# Side-chain recognition between a nanobody and an Ig-like domain

The target is an Ig-like C2-type domain of human neural cell adhesion molecule L1-like protein.

Target sequence: PKLLLPPTESGSESSITILKGEILLLECFAEGLPTPQVDWNKIGGDLPKGRETKENYGKTLKIENVSYQDKGNYRCTASNFLGTATHDFHVIVE

Starting nanobody (VHH): QVQLQESGGGLVQPGGSLRLSCAASGRTSDIYLASWFRQAPGKEREFVAVAKWSDGRAFYADSVQGRFTVSRDDAKNTVYLQMNSLKPEDTAVYYCAIQMLRPDAPYKRYWGQGTQVTVSA

A model of the two together, with the target as the first chain:
């Protein structure tokens, strides 16, 4: 699979600064045949229960009412039987 | 560089409406998200709403859900905040913010100067 948004090579990373209380929107758009599945995980932890939602067929991770506990690295993984592509989001909460 | 100019603030009675505008100028080809924040006296700046530039889909803070609508006009590089059913607690300076999409760099955020909204009988 190939990532279209963010438009970077597999294994790349973005840094995002966000304010406490904001809605965090991370997007991961991929192309490929078969159409890739997109999954999200937080490196070294769990996605915030009760505040996270996946939208747009899994391509958008939404985290409401961001707190300082939400800082850290989030990874999207686009995969099909032919391979995987990933992108990491380094989230800083202020 | 991107420069943001808000307009449309003012004094309005409770229950009234205002429409804020935020015009972006400069290098605007990479806009990813457009957002509104507000800051009341003695409080920290708080999130109000965000829209994805690509498709206009929007998300709102609970306190304004159903009363405020964010939109954008790609041709004019302008984001709007329609505020209906205004309450005294909506009184604040409202700021727009634009986040740029960059392939291998931090998401760059630009801020406007703010526009005052006062809701008072």
């Amino acid at each position: 699979p190939k990532l279209l948004l963010p438009p970077t090579e597999s294994g790349s990373e973005s840094s995002i600064t966000i304010l406490k209380g904001e809605i965090l929107l991370l997007e991961c758009f991929a192309e490929g045949l078969p159409t890739p599945q997109v999954d999200w995980n937080k490196i070294g932890g769990d996605l915030p229960k009760g505040r996270e939602t996946k939208e747009n067929y899994g391509k958008t991770l939404k985290i409401e009412n961001v707190s300082y506990q939400d800082k850290g690295n989030y990874r999207c993984t686009a995969s099909n039987f032919l391979g995987t592509a990933t992108h990491d989001f380094h989230v800083i909460v202020e | 560089q991107v420069q943001l100019q808000e307009s449309g603030g003012g004094l309005v009675q409770p229950g009234g409406s205002l429409r804020l505008s935020c015009a972006a100028s400069g290098r605007t080809s990479d806009i990813y998200l457009a957002s509104w924040f507000r800051q009341a006296p003695g409080k920290e700046r708080e999130f109000v709403a965000v829209a994805k530039w690509s498709d206009g889909r929007a998300f709102y803070a609970d306190s304004v859900q159903g009363r405020f609508t964010v939109s954008r006009d790609d041709a004019k590089n302008t984001v709007y905040l329609q505020m209906n059913s205004l309450k005294p607690e909506d009184t604040a300076v409202y700021y727009c913010a634009i986040q740029m999409l960059r392939p291998d760099a931090p998401y760059k955020r630009y801020w406007g100067q703010g526009t005052q909204v006062t809701v008072s009988a």

Residues are numbered sequentially along each chain, without an antibody numbering scheme. All structures and binding effects described here are computational estimates, which only experiment could confirm.

## The site

The site lies mostly on the target's β-strands. It mixes nonpolar side chains, including Leu5, Ile16, Leu19, Ile23, Leu25 and Phe89, with the acidic Glu22, Glu27 and Glu55, while a loop supplies Pro6 and Pro7.

Each mutant is made from, and compared with, the best design so far, called the baseline. The first baseline is the starting nanobody, which cannot be placed on the target with confidence.

## Val50Tyr and Leu101Tyr

Changing Val50 in CDR2 and Leu101 in CDR3 to tyrosine reduces predicted binding. Both aliphatic side chains become larger rings with polar tips, but neither design has a reliable bound structure to show why this hurts.

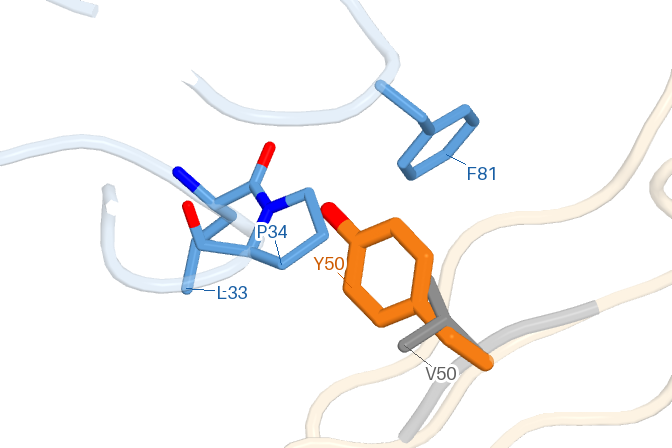
Val50Tyr near target Leu33, Pro34 and Phe81, with the baseline overlaid on the mutant, the old side chain gray, the new one orange and target residues blue. Throughout, dashed lines are the polar contacts of just the one model drawn; only those that persist from model to model count as bonds in the text.

## Val50Leu and Leu101Ile

The mutant carrying Val50Leu and Leu101Ile comes out behind in the prediction. These conservative changes add a carbon at position 50 and move the branch point at 101. The binding mode remains uncertain, so no contact accounts for the loss.

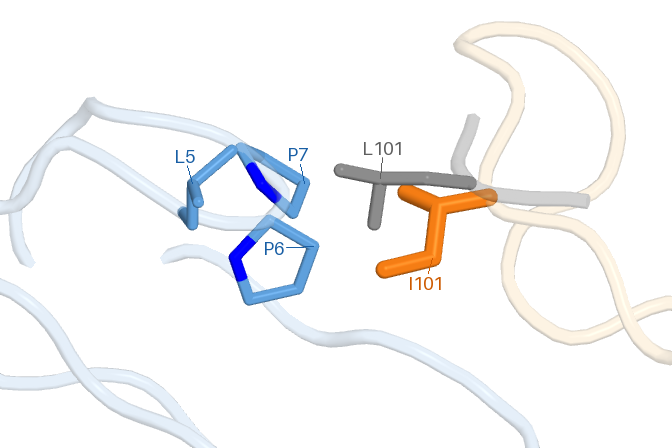
Leu101Ile beside target Leu5, Pro6 and Pro7.

## Arg109Lys

Arg109Lys, in CDR3, is expected to hurt binding. Lysine keeps the positive charge, so arginine's reach or its flat guanidinium group may matter, although there is no dependable structure to support that inference.

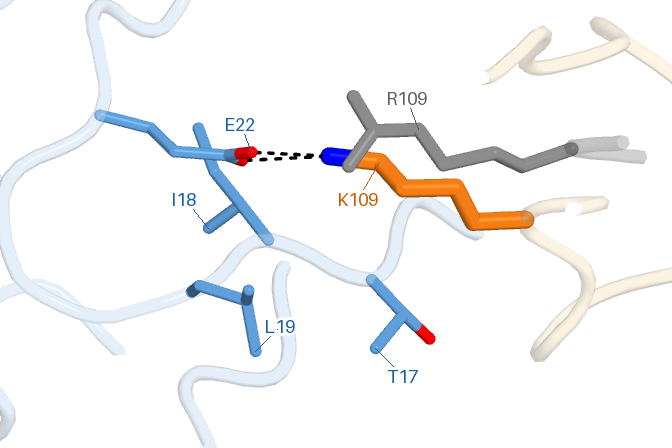
Arg109Lys with target Thr17, Ile18, Leu19 and Glu22.

## Tyr107Pro

With Tyr107Pro in CDR3, predicted binding is reduced. Proline removes an aromatic ring and restricts the loop's backbone. The complex is too poorly defined to distinguish these effects.

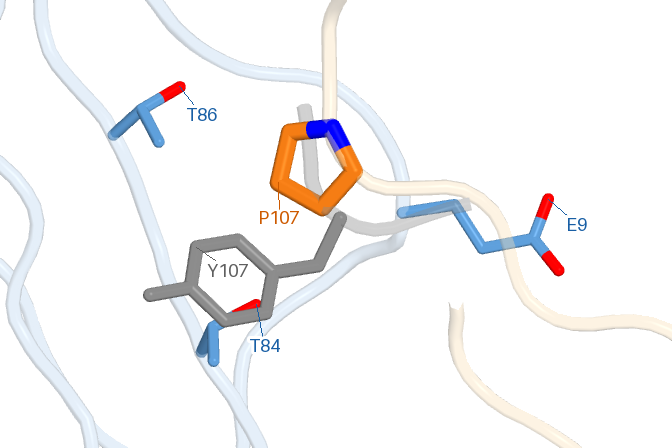
Tyr107Pro in an overlay near target Glu9, Thr84 and Thr86.

## Tyr32Asp and Phe59Trp

Together, Tyr32Asp in CDR1 and Phe59Trp in CDR2 lower predicted binding. One ring gives way to a small acid and the other grows. With no settled placement before or after, neither change can be singled out.

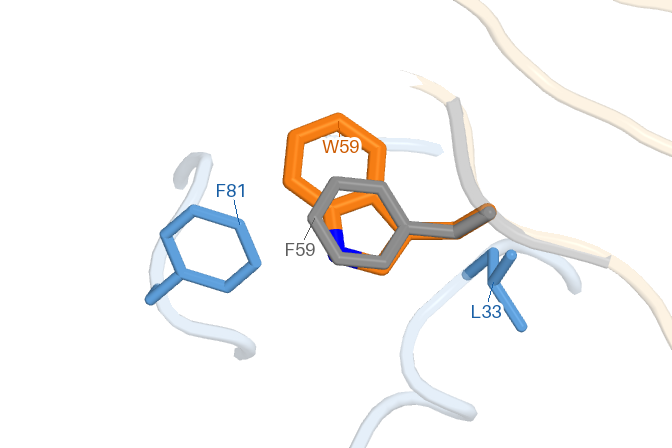
Phe59Trp in an overlay beside target Leu33 and Phe81.

## Phe59Gln

Phe59Gln falls behind the baseline in the prediction. Exchanging a phenyl ring for an amide may remove useful nonpolar surface, though no trustworthy contacts are available to show it. The starting nanobody remains the baseline.

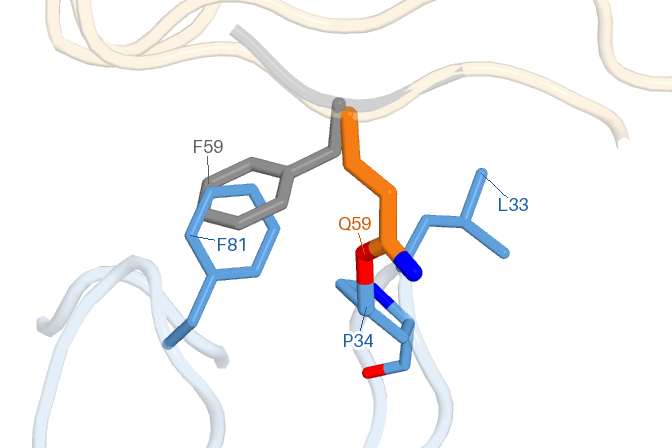
Phe59Gln in an overlay with target Leu33, Pro34 and Phe81.

## Gln99Arg and Leu101Phe

The CDR3 changes Gln99Arg and Leu101Phe greatly improve predicted binding. The nanobody, previously without a clear position, now adopts a well-defined one. Its Arg99 lies against target Ile16, hydrogen-bonds to the backbone of Thr17 and forms a salt bridge with Glu22. Its Phe101 rests on target Pro7 and Thr8.

Arginine seems well suited to this mixed surface, since its long stem can cover a nonpolar side chain while its charged tip reaches polar partners. Aromatic rings also commonly pack well against proline. This mutant alone cannot divide the credit, and both changes enter the new baseline.

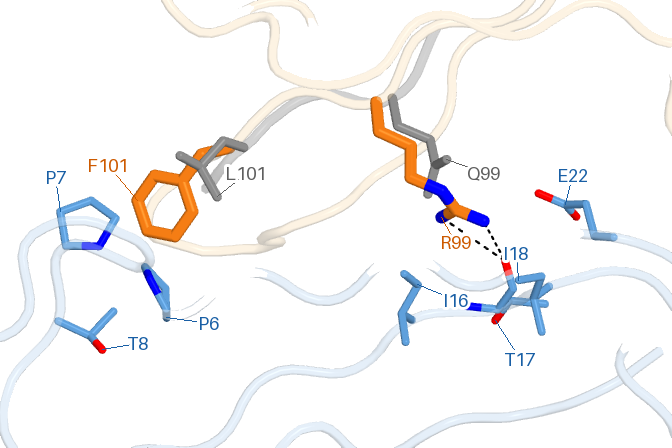
Gln99Arg and Leu101Phe with target Pro7, Thr8, Ile16, Thr17 and Glu22.

## Phe101Leu and Tyr107Pro

Combining Phe101Leu with Tyr107Pro sharply reduces predicted binding. In the baseline, Phe101 meets target Pro7 and Thr8, while Tyr107 lies across target Ser14, Ile16 and Phe89. The mutant has no reliable placement. Proline probably cannot cover the patch that tyrosine spans, consistent with its earlier result, although the return to leucine may contribute.

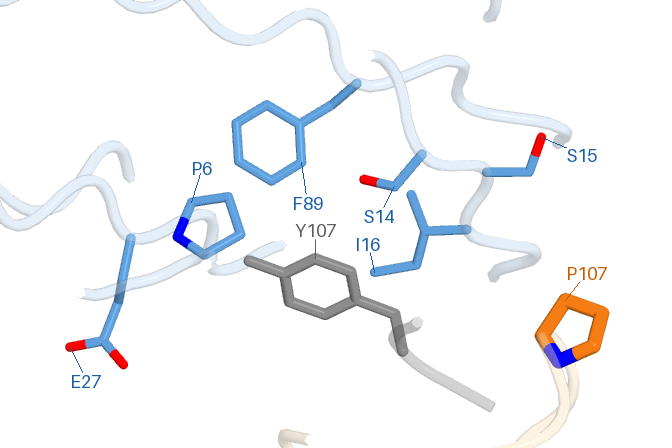
Tyr107Pro overlaid on the baseline complex near target Pro6, Ser14, Ile16 and Phe89.

## Phe101His and Arg109Met

Phe101His with Arg109Met comes out far behind in the prediction, and the binding mode becomes uncertain. Histidine offers a more polar ring where Phe101 meets target Pro7 and Thr8. Methionine is long but neutral, so it cannot reproduce the salt bridge from the nanobody's Arg109 to target Glu22. Either change could be responsible.

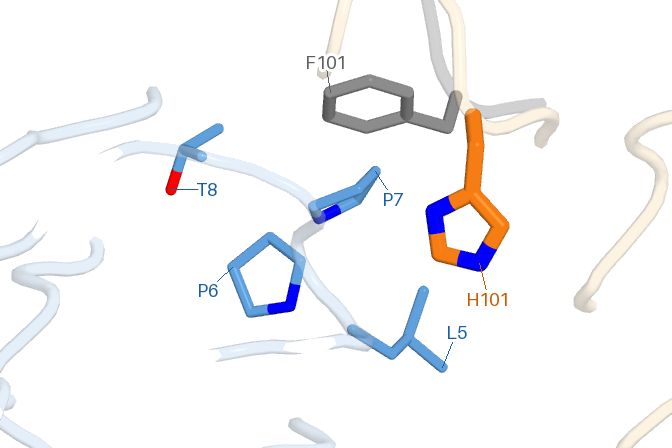
Phe101His overlaid on the baseline complex beside target Leu5, Pro6, Pro7 and Thr8.

## Arg57Leu and Phe101Leu

Arg57Leu and Phe101Leu leave predicted binding essentially unchanged. In CDR2, the salt bridge from Arg57 to target Glu55 gives way to a glancing leucine contact. Leu101 sits against target Leu5 and Pro7 instead of Pro7 and Thr8, and the nanobody's Tyr32 gains a hydrogen bond to target Glu27.

The salt bridge thus appears dispensable, or its loss is offset. Because leucine is the original residue at 101, the result also suggests that Gln99Arg supplies most of the earlier gain, and that Tyr107Pro drives the loss when paired with Phe101Leu. The baseline keeps Arg57 and Phe101.

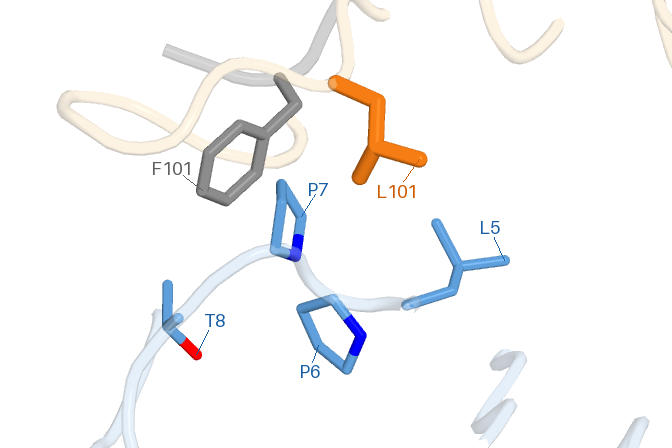
Phe101Leu with target Leu5, Pro6, Pro7 and Thr8.

## Arg99His and Pro106Arg

The CDR3 pair Arg99His and Pro106Arg is expected to hurt binding severely. No convincing complex remains. Histidine is shorter than arginine and mostly neutral, making it an unlikely substitute against target Ile16, Thr17 and Glu22. Replacing Pro106, which rests on target Ser14, also adds bulk and may loosen the loop, so the cause could lie at either position.

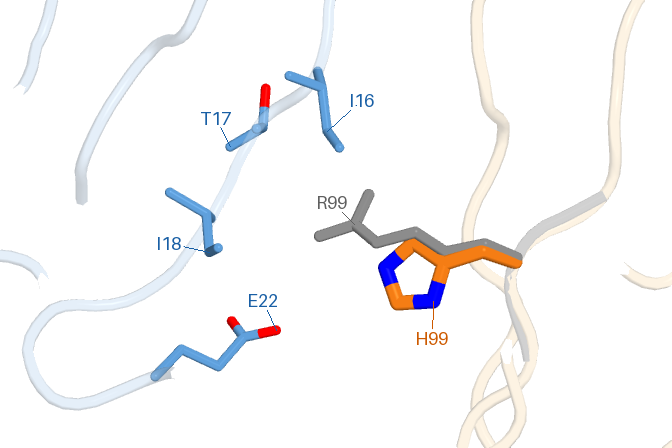
Arg99His overlaid on the baseline complex with target Ile16, Thr17, Ile18 and Glu22.

## Leu33Gln

Leu33Gln, in CDR1, improves predicted binding. Leucine at this position packs against target Leu25, whereas glutamine hydrogen-bonds to that residue's backbone. Elsewhere, the nanobody's Val50 gains packing against target Ile23, and its Lys52 against target Glu27 and Thr60. Its Arg99 loses the salt bridge to target Glu22.

A plausible reading is that the amide satisfies an accessible backbone group on the strand and helps seat CDR2. A hydrophobic target residue can therefore have a useful polar partner when its main chain is within reach. Gln33 joins Arg99 and Phe101 in the baseline.

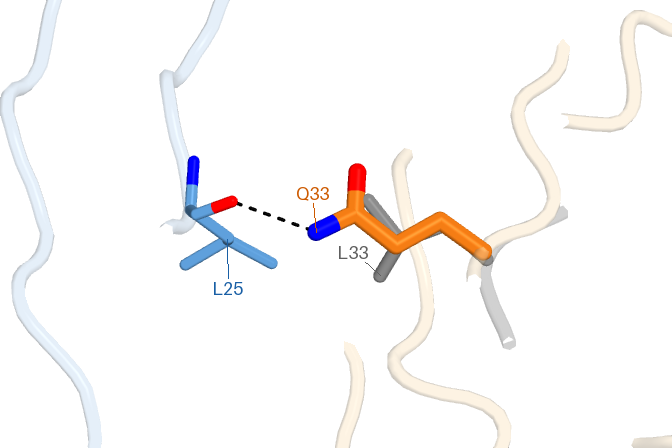
Leu33Gln beside target Leu25.

## Val50Tyr and Arg109Asp

With Val50Tyr and Arg109Asp, predicted binding drops steeply and the nanobody has no clear orientation. Its compact Val50 fits against target Ile23 and Leu25, where tyrosine may be too large. Aspartate at 109 would put a negative charge near target Glu22 in place of a salt bridge. Crowding and repulsion are both plausible, but this pair does not separate them.

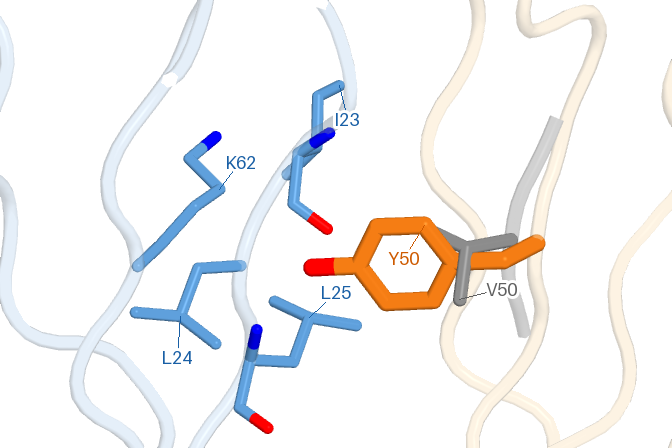
Val50Tyr overlaid on the baseline complex near target Ile23, Leu24, Leu25 and Lys62.

## Tyr32Leu and Pro106Gln

The mutant with Tyr32Leu and Pro106Gln comes out about level in the prediction. The baseline's Tyr32 lies against target Leu5 and Glu27 and hydrogen-bonds to the Glu27 backbone, while leucine only grazes these residues. Gln106 brushes target Ser15 instead of resting on Ser14 as proline does.

Gains elsewhere may compensate: the nanobody's Arg99 recovers its salt bridge to target Glu22, and its Phe101 adds packing against target Pro6 and Thr8. Neither change is carried forward.

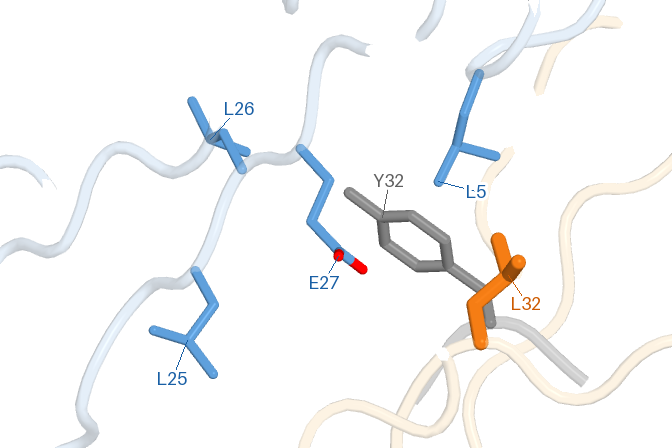
Tyr32Leu with target Leu5, Leu25, Leu26 and Glu27.

## Arg109Phe

Arg109Phe greatly reduces predicted binding. A phenyl ring cannot form arginine's salt bridge to target Glu22, and the modelled complex loses its definition. As a single change, this isolates the importance of position 109. Since lysine also falls behind in the starting background, the requirement probably involves arginine's length or hydrogen-bonding geometry as well as its charge.

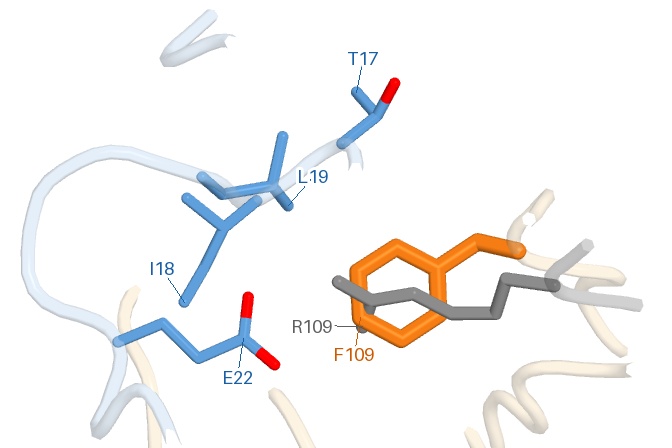
Arg109Phe near target Thr17, Ile18, Leu19 and Glu22.

## Lys52Arg and Phe59Leu

The CDR2 changes Lys52Arg and Phe59Leu put the mutant far behind in the prediction, with no dependable binding mode. In the baseline, Lys52 lies along target Glu27 and Thr60 and hydrogen-bonds to the latter, while Phe59 covers target Leu25, Glu55 and Lys62. Arginine's broader tip may fit poorly, or leucine may cover too little surface. Preserving charge and hydrophobicity is evidently not enough for this pair.

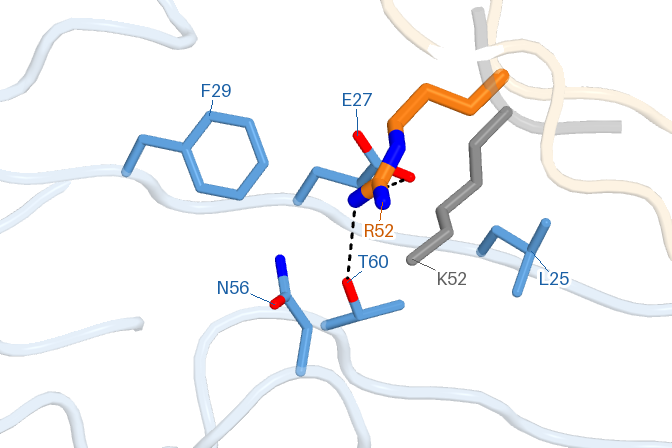
Lys52Arg among target Leu25, Glu27, Phe29, Asn56 and Thr60.

## Ser54Asn and Arg109Asn

Ser54Asn with Arg109Asn is expected to weaken binding greatly, and the mutant's placement is unresolved. Ser54, in CDR2, hydrogen-bonds to target Glu27 and touches Phe29, where a larger amide might not fit. At 109, short, neutral asparagine cannot form the salt bridge to target Glu22. That loss could suffice, so the effect of Ser54Asn itself remains unknown.

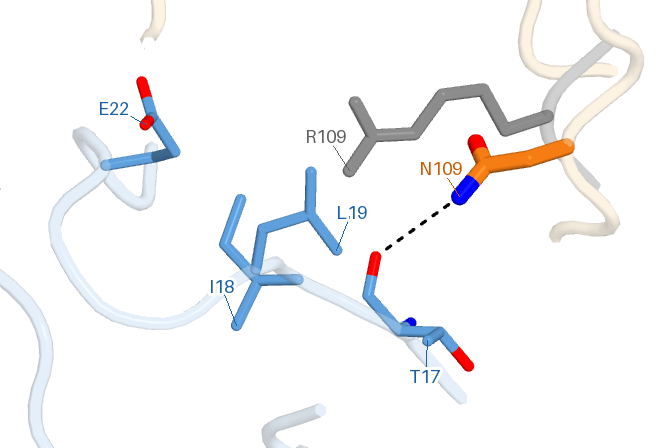
Arg109Asn beside target Thr17, Ile18, Leu19 and Glu22.

## The resulting design

The best design carries Leu33Gln, Gln99Arg and Leu101Phe. It comes out far ahead of the starting nanobody in predicted binding and has a confidently modelled interface.

Final sequence: QVQLQESGGGLVQPGGSLRLSCAASGRTSDIYQASWFRQAPGKEREFVAVAKWSDGRAFYADSVQGRFTVSRDDAKNTVYLQMNSLKPEDTAVYYCAIRMFRPDAPYKRYWGQGTQVTVSA

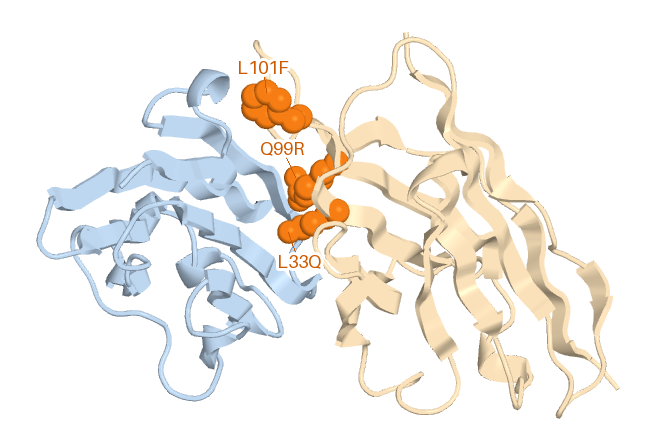
The whole complex, with the target pale blue, the nanobody pale orange and the side chains from Leu33Gln, Gln99Arg and Leu101Phe as orange spheres.

## What this target wants from a binder

The predictions favor arginine at both 99 and 109 in CDR3. Arg99 covers target Ile16 and bonds to the Thr17 backbone, while Arg109 pairs with target Glu22. They also favor keeping Tyr107 over target Pro6, Ser14, Ile16 and Phe89, and a nonpolar residue at 101 beside target Pro7, where phenylalanine and leucine both appear acceptable.

In CDR1, glutamine is preferred to leucine at 33, where it reaches the backbone of target Leu25. In CDR2, the favored set is a compact Val50, hydrogen-bonding Lys52 and Ser54, and an aromatic Phe59, though most of that evidence comes from paired changes. The framework's Phe37, Phe47 and Trp111 cover the target patch of Leu19, Glu22 and Ile23, but their importance is untested. Nanobody positions 32, 57 and 106 tolerate some substitution, at least in the combinations that leave predicted binding level.

The predictions argue against replacing Arg109 or putting proline at 107 and, less directly, against shortening Arg99 or enlarging Val50. Overall, they favor a binder that combines close nonpolar packing with polar side chains long enough to reach the target's Glu22 and the backbone of its strands.